# An antibody Fv against a Prevotella DUF3127 protein

A tryptophan on a β-strand offers a broad aromatic surface in the binding site of this target, a DUF3127 domain-containing protein from an unclassified Prevotella. Nearby, a helix presents an aspartate, an arginine and a leucine. All structures and outcomes here are computed from modelled interfaces, not measured.

Target sequence: MDNLKVKKIMPLQTGVSERGEWKSREVILEEIDERIQYPNQYLVRFTADRVNLVDSIKEGDTVSCHWSSRVREYRTKDGREMAAQELNGWGVKKENV

Starting Fv: VH: EVQLQQSGPELVKPGASVKMSCKASGYDFIKYYMHWVKQKPGQGLEWIGYILPGPDFTKYNEKFKGKATLTSDKSSSTAYMELSSLTSEDSAVYYCARESYLDYWGQGTLVTVSA VL: DIVMTQSPATLSVTPGDRVSLSCRASQSIRTDLHWYRQKSHESPRLLIKYASTLESGIPSRFSGSGSGSDFTLSINSVEPEDVGVYYCQNSGTSTLTFGSGTKLEIK

Folding the sequences together gives this model.
């Protein structure tokens, strides 16, 4: 998706799991449309090797971003079935103005 | 089985351009970054840049901006690198390799720049 | 760019020796450090990714350690087939950089 404003770059998060070290970074992207008070927003999560791509962009930039959209299903401790929409970032590039 | 098959050796004249290929098989070509690496004879490794096939997002080492151009063709699962304005300093083996941890490498393409 | 410094430049050993190769980054790269061996006339081969994760098909005599800016590749008992040049490589930013290599020779 092209022509997105970088609204916010969330802090780098790290930790250790059974599968080893992990890292992730989320970026809030917003469609640029001055006709609309609340343009669409996308929370894109970059993980592992993709996290370092975020070092090429800053808040306020106009970017192109490539992601996959998946649903993560899970169960709460009290047994409720839940689902979360996930946008997994594969690439991001600052657009030339 | 993941394989990266590179095009054959090139003998070229100074000032010319050369375009080499890296054909990928055994994985989903557009889901993985392709990197390019230079190695001059008897010397170490130097990163040129990467491409994400599909959207063709690229990044170049500053030393190679204007020298190298990375493209891809998703229908043939092939990444390309073109080197322009060749000089003797461009004589090297050029590798393609997958992802930032470079888990699979092509066999290399030898470029020889000679008058 | 992050500068990767490898030492020693050359290491001459006897089969069966335990060896350690050093790699230092000019700034912290956490664990985004990978190790390769390049045999004569061959492409480099990934040995260790993310500082300490052994790549599939690599013998268990190879191990990696370190985080931040100081990293070590260890070979528990060197074999004749281990002759080659060993490179470390940084992916802590989207710009990749390699060390200058350590040449491992058999006496």
């Amino acid at each position: 998706m092209d022509n997105l404003k970088v609204k916010k770059i969330m802090p780098l998060q790290t930790g250790v799991s059974e599968r080893g070290e992990w890292k992730s970074r989320e970026v809030i992207l917003e469609e640029i449309d001055e006709r609309i008070q609340y343009p669409n927003q996308y929370l894109v999560r970059f993980t592992a090797d993709r996290v370092n791509l975020v070092d090429s962009i800053k808040e306020g930039d106009t970017v192109s971003c490539h992601w996959s959209s998946r649903v993560r299903e899970y169960r709460t401790k009290d047994g409720r079935e839940m689902a979360a929409q996930e946008l997994n970032g594969w690439g991001v590039k600052k657009e030339n103005v | 089985e993941v394989q990266l098959q590179q095009s054959g050796p090139e003998l070229v004249k100074p000032g010319a351009s050369v375009k080499m290929s890296c054909k990928a098989s055994g994985y989903d070509f557009i889901k993985y970054y392709m990197h390019w690496v230079k190695q001059k004879p008897g010397q170490g490794l130097e990163w040129i840049g990467y491409i994400l096939p599909g959207p063709d997002f690229t990044k170049y080492n500053e030393k190679f901006k204007g020298k190298a151009t990375l493209t891809s063709d998703k229908s043939s699962s092939t990444a390309y690198m073109e080197l322009s304005s060749l000089t003797s300093e461009d004589s090297a083996v050029y590798y393609c390799a997958r992802e930032s941890y470079l888990d699979y490498w092509g066999q290399g393409t030898l470029v020889t720049v000679s008058a | 760019d992050i500068v990767m410094t490898q030492s020693p430049a050359t290491l001459s050993v006897t089969p069966g020796d335990r060896v350690s190769l050093s790699c230092r980054a000019s700034q912290s790269i956490r664990t985004d450090l990978h190790w390769y061996r390049q045999k004569s006339h061959e492409s480099p081969r990934l040995l260790i990714k993310y500082a300490s994760t052994l790549e599939s098909g690599i013998p268990s005599r190879f191990s990696g350690s370190g985080s931040g800016s100081d990293f070590t590749l260890s070979i528990n008992s060197v074999e004749p087939e281990d002759v080659g040049v060993y490179y470390c490589q940084n992916s802590g930013t989207s710009t990749l950089t390699f060390g200058s290599g350590t040449k491992l020779e058999i006496k």

Numbering is sequential along each chain. Initially, the heavy-chain loops rest against target Trp90 and Leu53, and heavy-chain Glu99 forms a salt bridge with target Arg50. Light-chain Asp32 pairs with target Lys23, while light-chain Thr31 hydrogen-bonds to target Glu21.

## Heavy-chain p.Leu52Ile/p.Pro55Ala

With p.Leu52Ile/p.Pro55Ala, the Fv is predicted to bind about as well as the starting design, which stays in place. In CDR-H2, Ile52 reaches target Leu53 as well as Trp90, and Ala55 keeps the proline's contact with target His66. Elsewhere, heavy-chain Lys31 gains a hydrogen bond to target Ser68, but heavy-chain Tyr33 loses one to the Trp90 backbone. Gains and losses may cancel.

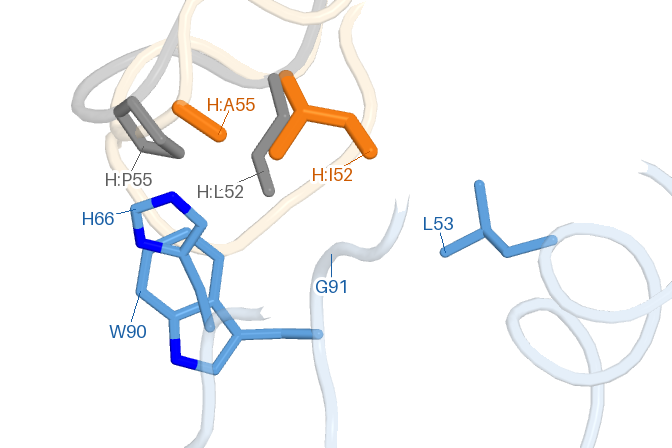
Heavy-chain p.Leu52Ile/p.Pro55Ala, with old side chains in gray, new ones in orange, and target Leu53, His66 and Trp90 in blue. Only one of the repeated predictions is pictured each time, with dashes for its possible hydrogen bonds; the description keeps to bonds found in a majority of the models.

## Heavy-chain p.Tyr33Phe/p.Leu52Ile

Consider p.Tyr33Phe/p.Leu52Ile: it helps predicted binding. Without the hydroxyl, Phe33 in CDR-H1 gives up the hydrogen bond to the target Trp90 backbone but still lies against target Arg50 and Leu53. Heavy-chain Ile52 again spans Leu53 and Trp90, and heavy-chain Pro55 now meets Trp90 too. A more nonpolar surface plausibly suits this patch, although neither replacement is tested alone. Both are carried forward.

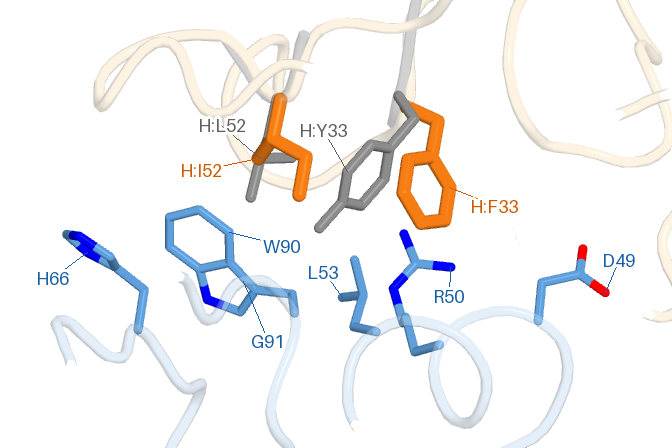
Heavy-chain p.Tyr33Phe/p.Leu52Ile with target Arg50, Leu53 and Trp90.

## Heavy-chain p.Pro55Ala/p.Phe57Leu

With p.Pro55Ala/p.Phe57Leu, modelled binding improves over the best design so far. In CDR-H2, Phe57 spreads across target Ser64, His66 and Gly91 to Lys93, whereas Leu57 touches only Lys93. In exchange, the backbones of heavy-chain Ala55 and Asp56 hydrogen-bond to that lysine. The smaller side chains may let the loop settle where these bonds can form. Both replacements are kept.

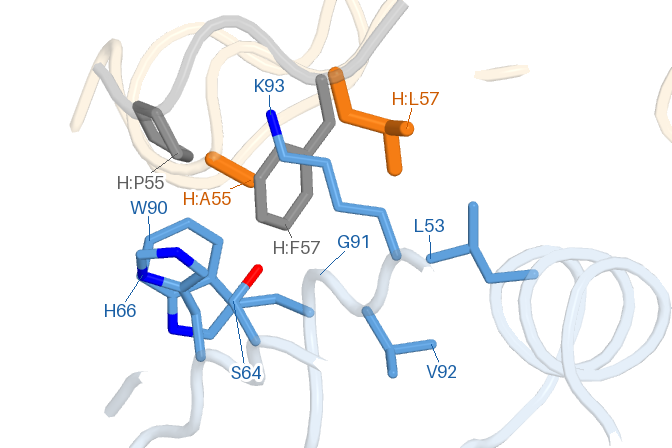
Heavy-chain p.Pro55Ala/p.Phe57Leu with target His66, Trp90 and Lys93.

## Light-chain p.Arg30Pro/p.Ser94Gln

The interaction made by the p.Arg30Pro/p.Ser94Gln variant roughly keeps the predicted strength of the best design so far. In CDR-L1, Pro30 loses the arginine's contact with target Thr14 and its salt bridge to Glu21. In CDR-L3, where serine only grazes target Asn52, Gln94 hydrogen-bonds to the Asn52 backbone and to target Ser56 and rests on Leu53. One change may offset the other, and neither is kept.

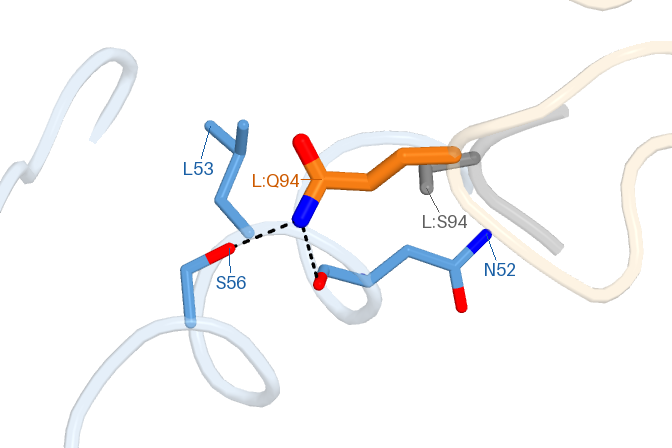
Light-chain p.Ser94Gln with target Asn52, Leu53 and Ser56.

## Light-chain p.Thr31Asn/p.Thr53Ile/p.Ser94Gly

The p.Thr31Asn/p.Thr53Ile/p.Ser94Gly replacements leave the predicted hold on the target tighter. Light-chain Asn31 keeps the threonine's packing against target Glu21 and adds a hydrogen bond to its backbone, while light-chain Ser67, in the framework, also bonds to Glu21. In CDR-L2, Ile53 trades a hydrogen bond to the target Arg19 backbone for packing against that residue. Light-chain Gly94, like the serine, scarcely meets the target. Closer engagement of Glu21 is a plausible explanation, but the credit cannot be divided. All three are carried forward.

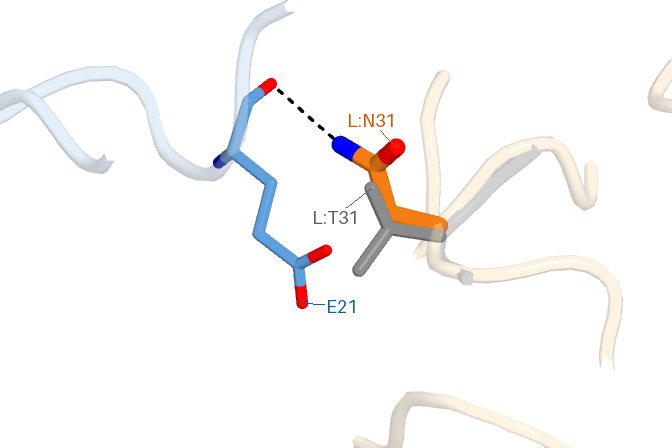
Light-chain p.Thr31Asn with target Glu21.

## Light-chain p.Asp32Leu/p.Tyr50His

The p.Asp32Leu/p.Tyr50His replacements are predicted to make the Fv bind far worse. Light-chain Leu32 removes a negative charge from the neighbourhood of target Asp49, but forfeits the salt bridge to target Lys23. In CDR-L2, the shorter His50 does not reproduce the tyrosine's hydrogen bond to Asp49. Light-chain Arg30 also loses its bridge to target Glu21. These losses probably outweigh any relief from repulsion, and the variant is set aside.

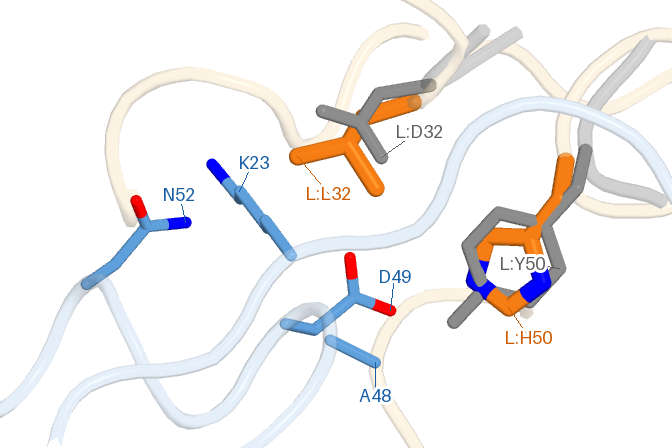
Light-chain p.Asp32Leu/p.Tyr50His with target Lys23, Asp49 and Asn52.

## Heavy-chain p.Glu99Gln/p.Tyr101Asn

Take p.Glu99Gln/p.Tyr101Asn: it greatly hurts predicted binding and is not kept. In CDR-H3, Glu99 pairs with target Arg50, while Tyr101 only brushes target Asp49. Neutral glutamine cannot form that salt bridge, which may explain the loss. The variant has no reliable modelled placement, however, so its contacts are unknown.

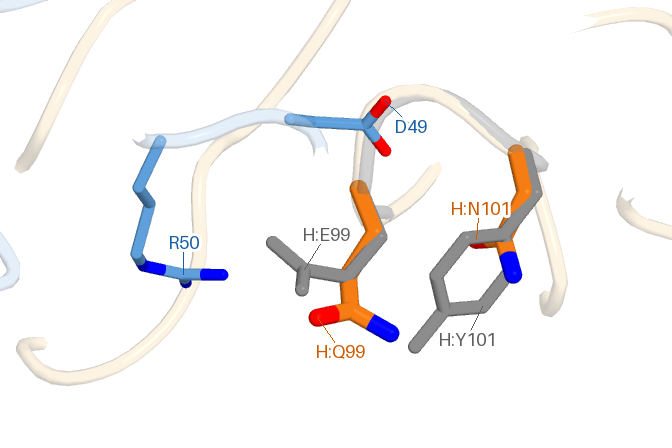
Heavy-chain p.Glu99Gln/p.Tyr101Asn, superimposed on the earlier design's pose, with target Asp49 and Arg50.

## Heavy-chain p.Ile30Leu/light-chain p.Asp32Ile

With p.Ile30Leu/p.Asp32Ile, computed binding suffers badly. Heavy-chain Leu30 largely loses the isoleucine's packing against target Trp90. Light-chain Ile32 touches target Lys23 but cannot pair with its charge, and the bridge from light-chain Arg30 to target Glu21 again disappears. Both nonpolar substitutes for Asp32 thus accompany large losses, suggesting that the carboxylate matters, though neither is tried alone. The variant is dropped.

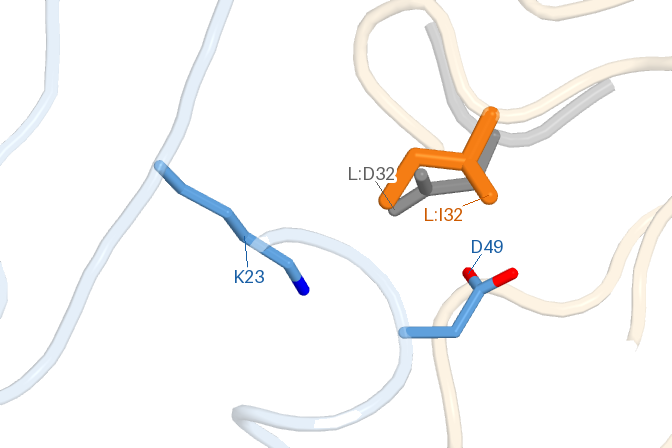
Light-chain p.Asp32Ile with target Lys23 and Asp49.

## Heavy-chain p.Asp56Ile/p.Tyr101Trp/light-chain p.Gly92Ser

The interaction made by the p.Asp56Ile/p.Tyr101Trp/p.Gly92Ser variant loses predicted strength against the best design so far, which stands. Direct contacts hardly change: heavy-chain Ile56 retains the backbone bond to target Lys93, and the other two positions remain marginal. The cost may be indirect, since light-chain Tyr50 and Ser91 lose their hydrogen bonds to target Asp49, although heavy-chain Ser100 gains one.

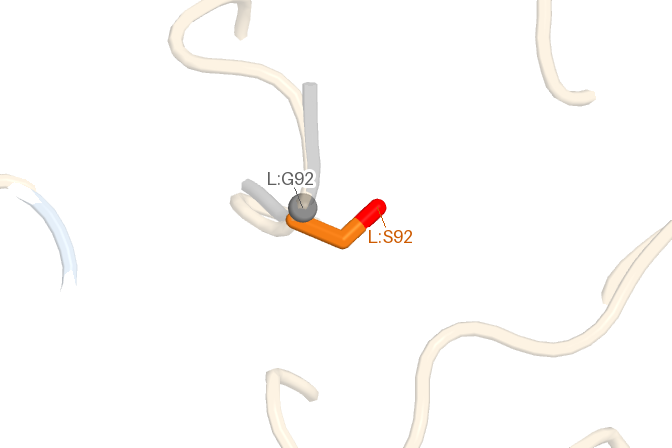
Light-chain p.Gly92Ser, with no target residue near enough to be drawn.

## Heavy-chain p.Tyr32Glu/p.Ser100Asp/light-chain p.Ser91Phe

The p.Tyr32Glu/p.Ser100Asp/p.Ser91Phe replacements leave the modelled hold far looser and are discarded. Heavy-chain Glu32 bridges to target Arg50, which the tyrosine only skims, but heavy-chain Glu99 loses its own bridge there. Heavy-chain Asp100 puts a negative charge against target Asp49. Light-chain Phe91 substitutes packing for a hydrogen bond to that aspartate, and the bond from light-chain Tyr50 goes too. A carboxylate deprived of donors and placed beside a like charge is probably unfavorable.

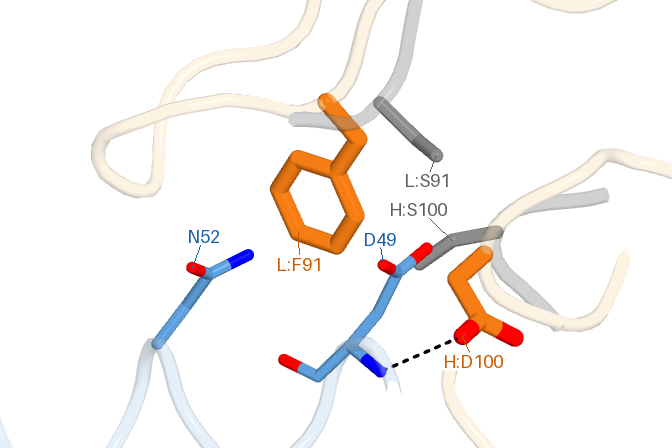
Heavy-chain p.Ser100Asp/light-chain p.Ser91Phe with target Asp49 and Asn52.

## Heavy-chain p.Tyr101Glu/light-chain p.Asn31Gln

The p.Tyr101Glu/p.Asn31Gln pair is expected to make the Fv bind worse. Light-chain Gln31 preserves the asparagine's contacts with target Glu21. Heavy-chain Glu101, however, turns a glancing contact with target Asp49 into a close approach of like charges, and light-chain Tyr50 and Ser91 lose their bonds to it. The surroundings of Asp49 seem the likelier cause. Neither replacement is kept.

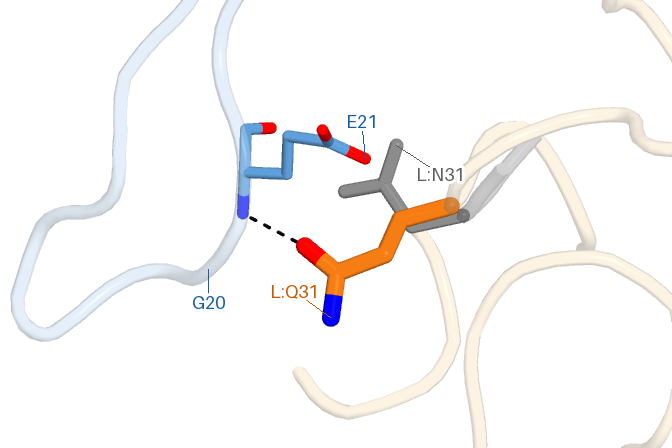
Light-chain p.Asn31Gln with target Gly20 and Glu21.

## Light-chain p.Arg30Ile/p.Gly94Leu

Consider p.Arg30Ile/p.Gly94Leu: it severely hurts predicted binding. In the best design so far, light-chain Arg30 lies against target Thr14, bridges to Glu21 and hydrogen-bonds to the Trp22 backbone. Isoleucine makes no lasting contact in its place. Light-chain Leu94 gains packing against target Asn52 and Leu53, apparently too little to compensate, and the variant is set aside.

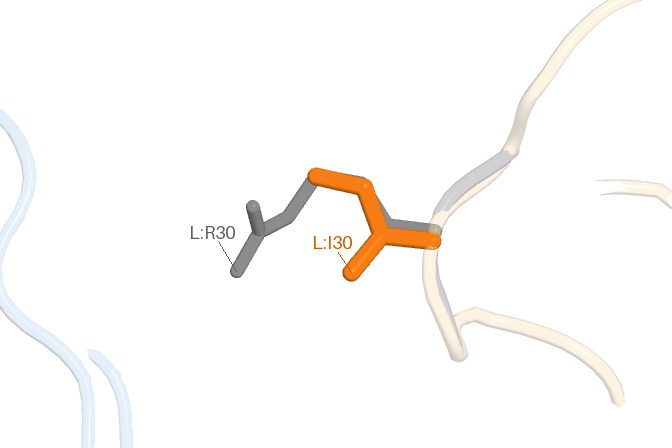
Light-chain p.Arg30Ile, with the old binder superimposed on the new pose and no target residue near enough to be drawn.

## Heavy-chain p.Lys31Ser/p.Tyr32Asp

With p.Lys31Ser/p.Tyr32Asp, predicted binding suffers heavily. In CDR-H1, Ser31 keeps the contacts with target Arg50 and Trp90 but lacks the longer lysine's hydrogen bond to target Ser68. Heavy-chain Asp32 gains a salt bridge to Arg50, yet target Asp49 loses its bond from light-chain Ser91 and now lies near heavy-chain Glu99. Extra negative charge may unsettle this region despite the new ion pair. Neither replacement is kept.

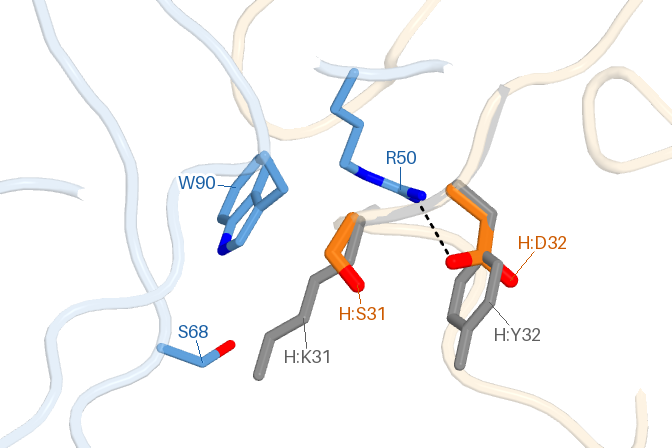
Heavy-chain p.Lys31Ser/p.Tyr32Asp with target Arg50, Ser68 and Trp90.

## Heavy-chain p.Phe33Leu/light-chain p.Tyr50Arg

The interaction made by the p.Phe33Leu/p.Tyr50Arg variant loses much predicted strength, so the best design so far stands. The replacements remove the heavy-chain ring that covers target Arg50 and Leu53 and the light-chain hydroxyl that bonds to target Asp49. Arginine might seem a natural partner for that aspartate, but the modelled complex is too uncertain to show whether they meet.

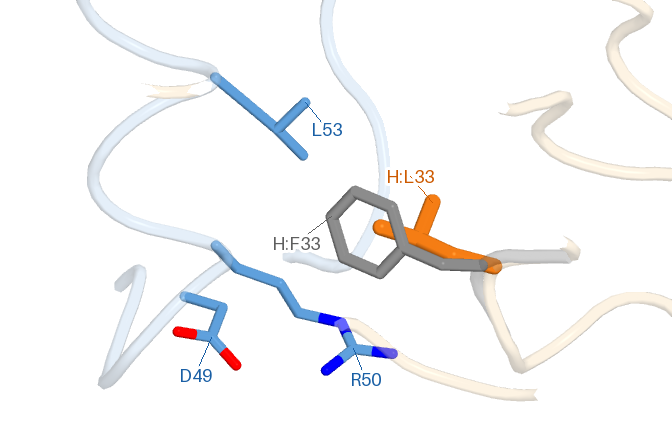
Heavy-chain p.Phe33Leu, superimposed on the earlier design's pose, with target Asp49, Arg50 and Leu53.

## Heavy-chain p.Leu57Glu/light-chain p.Arg30Tyr

The p.Leu57Glu/p.Arg30Tyr pair leaves the computed hold looser and is dropped. Heavy-chain Glu57 still rests against target Lys93 and adds a hydrogen bond to the Val92 backbone, but forms no salt bridge. Light-chain Tyr30 only grazes target Thr14 and Glu21, and light-chain Ser91 releases target Asp49. The lost polar contacts probably outweigh the new bond.

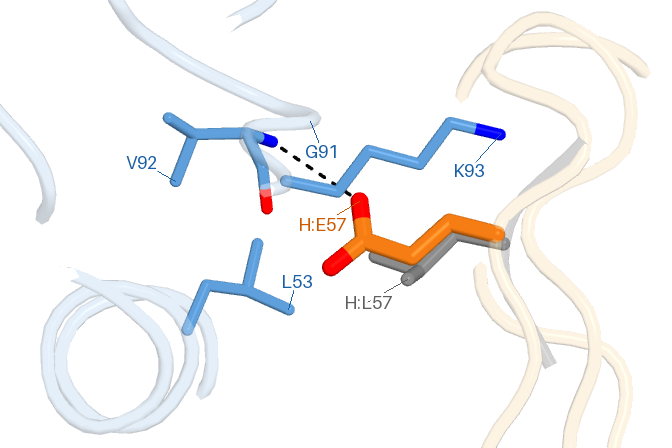
Heavy-chain p.Leu57Glu with target Val92 and Lys93.

## Heavy-chain p.Ala55Asn/p.Tyr101Arg

The p.Ala55Asn/p.Tyr101Arg replacements are predicted to make the Fv bind far worse. Heavy-chain Ala55 sits against target His66 and bonds through its backbone to Lys93, while heavy-chain Tyr101 lies at the margin of target Asp49. The variant cannot be placed with confidence, so contacts do not explain the result. It is not kept.

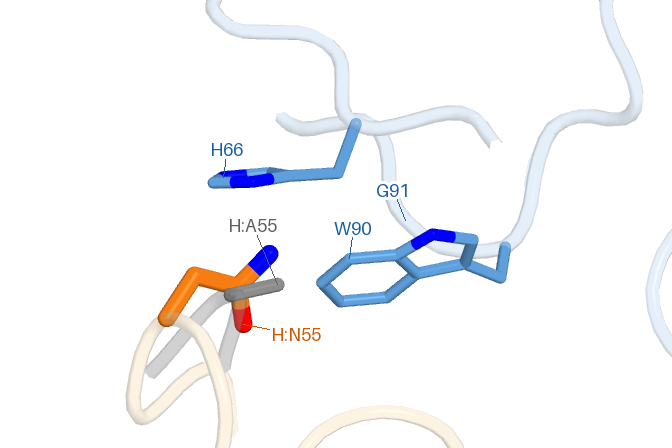
Heavy-chain p.Ala55Asn, superimposed on the earlier design's pose, with target His66, Trp90 and Gly91.

## Heavy-chain p.Gly54Asp/light-chain p.Arg30Lys/p.Gly94Lys

Take p.Gly54Asp/p.Arg30Lys/p.Gly94Lys: it greatly hurts modelled binding and is discarded. Charged side chains replace two glycines, the heavy-chain one near target His66 and Trp90 and the light-chain one near target Asn52. Light-chain Lys30 keeps its charge but lacks arginine's broad hydrogen-bonding group. Any of these could contribute, and no dependable structure emerges to distinguish them.

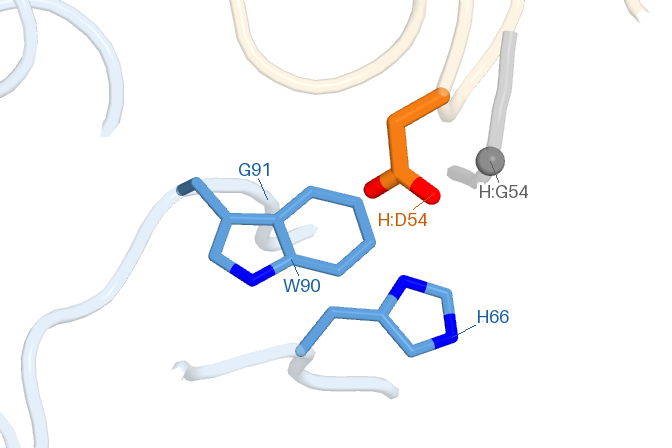
Heavy-chain p.Gly54Asp with target His66, Trp90 and Gly91.

## Heavy-chain p.Ala55Leu/light-chain p.Arg30Gly

With p.Ala55Leu/p.Arg30Gly, predicted binding suffers. Heavy-chain Leu55 extends the alanine's packing from target His66 across Trp90 to Lys93, but heavy-chain Asp56 loses its backbone bond to that lysine. Light-chain Gly30 gives up nearly all the arginine's contacts, and light-chain Ser91 loses its bond to target Asp49. Broader packing apparently does not repay these losses, and neither replacement is kept.

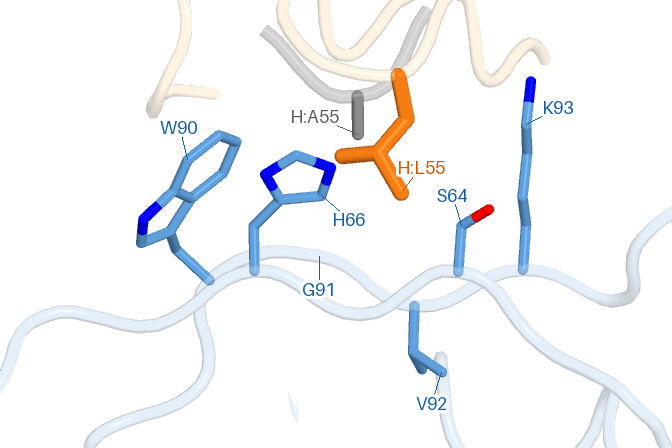
Heavy-chain p.Ala55Leu with target His66, Trp90 and Lys93.

## The resulting design

The best design overall carries heavy-chain p.Tyr33Phe/p.Leu52Ile/p.Pro55Ala/p.Phe57Leu and light-chain p.Thr31Asn/p.Thr53Ile/p.Ser94Gly. It is predicted to bind far better than the starting Fv, and its interface is modelled with confidence.

Final Fv: VH: EVQLQQSGPELVKPGASVKMSCKASGYDFIKYFMHWVKQKPGQGLEWIGYIIPGADLTKYNEKFKGKATLTSDKSSSTAYMELSSLTSEDSAVYYCARESYLDYWGQGTLVTVSA VL: DIVMTQSPATLSVTPGDRVSLSCRASQSIRNDLHWYRQKSHESPRLLIKYASILESGIPSRFSGSGSGSDFTLSINSVEPEDVGVYYCQNSGTGTLTFGSGTKLEIK

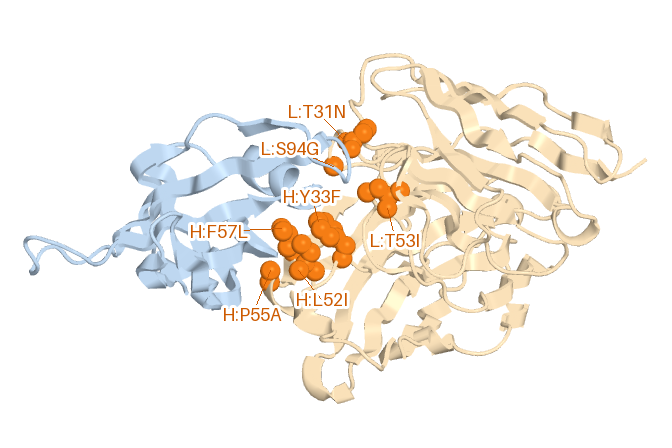
The final complex, with the target in pale blue, the binder in pale orange, and side chains that differ from the start as orange spheres.

## What the target asks of a binder

Around target Leu53 and Trp90, the predictions favor nonpolar side chains, supplied by heavy-chain Ile30, Phe33 and Ile52, with the long heavy-chain Lys31 reaching target Ser68. They also favor compact heavy-chain Ala55 together with aliphatic Leu57, in a loop whose backbone bonds to target Lys93.

At the charged residues, they favor specific partners: heavy-chain Glu99 for target Arg50, light-chain Asp32 for target Lys23, and light-chain Arg30 and Asn31 for target Glu21. Target Asp49 appears best served by neutral hydroxyl donors, light-chain Tyr50 and Ser91.

The predictions disfavor extra acids near target Asp49 and Arg50, nonpolar residues at light-chain position 32, and replacement of heavy-chain Tyr101, despite its slight contact. Losing light-chain Arg30 usually accompanies weaker predicted binding, though the variant with light-chain Pro30 and Gln94 holds level. Because every variant combines replacements, each of these preferences for a single position remains an inference.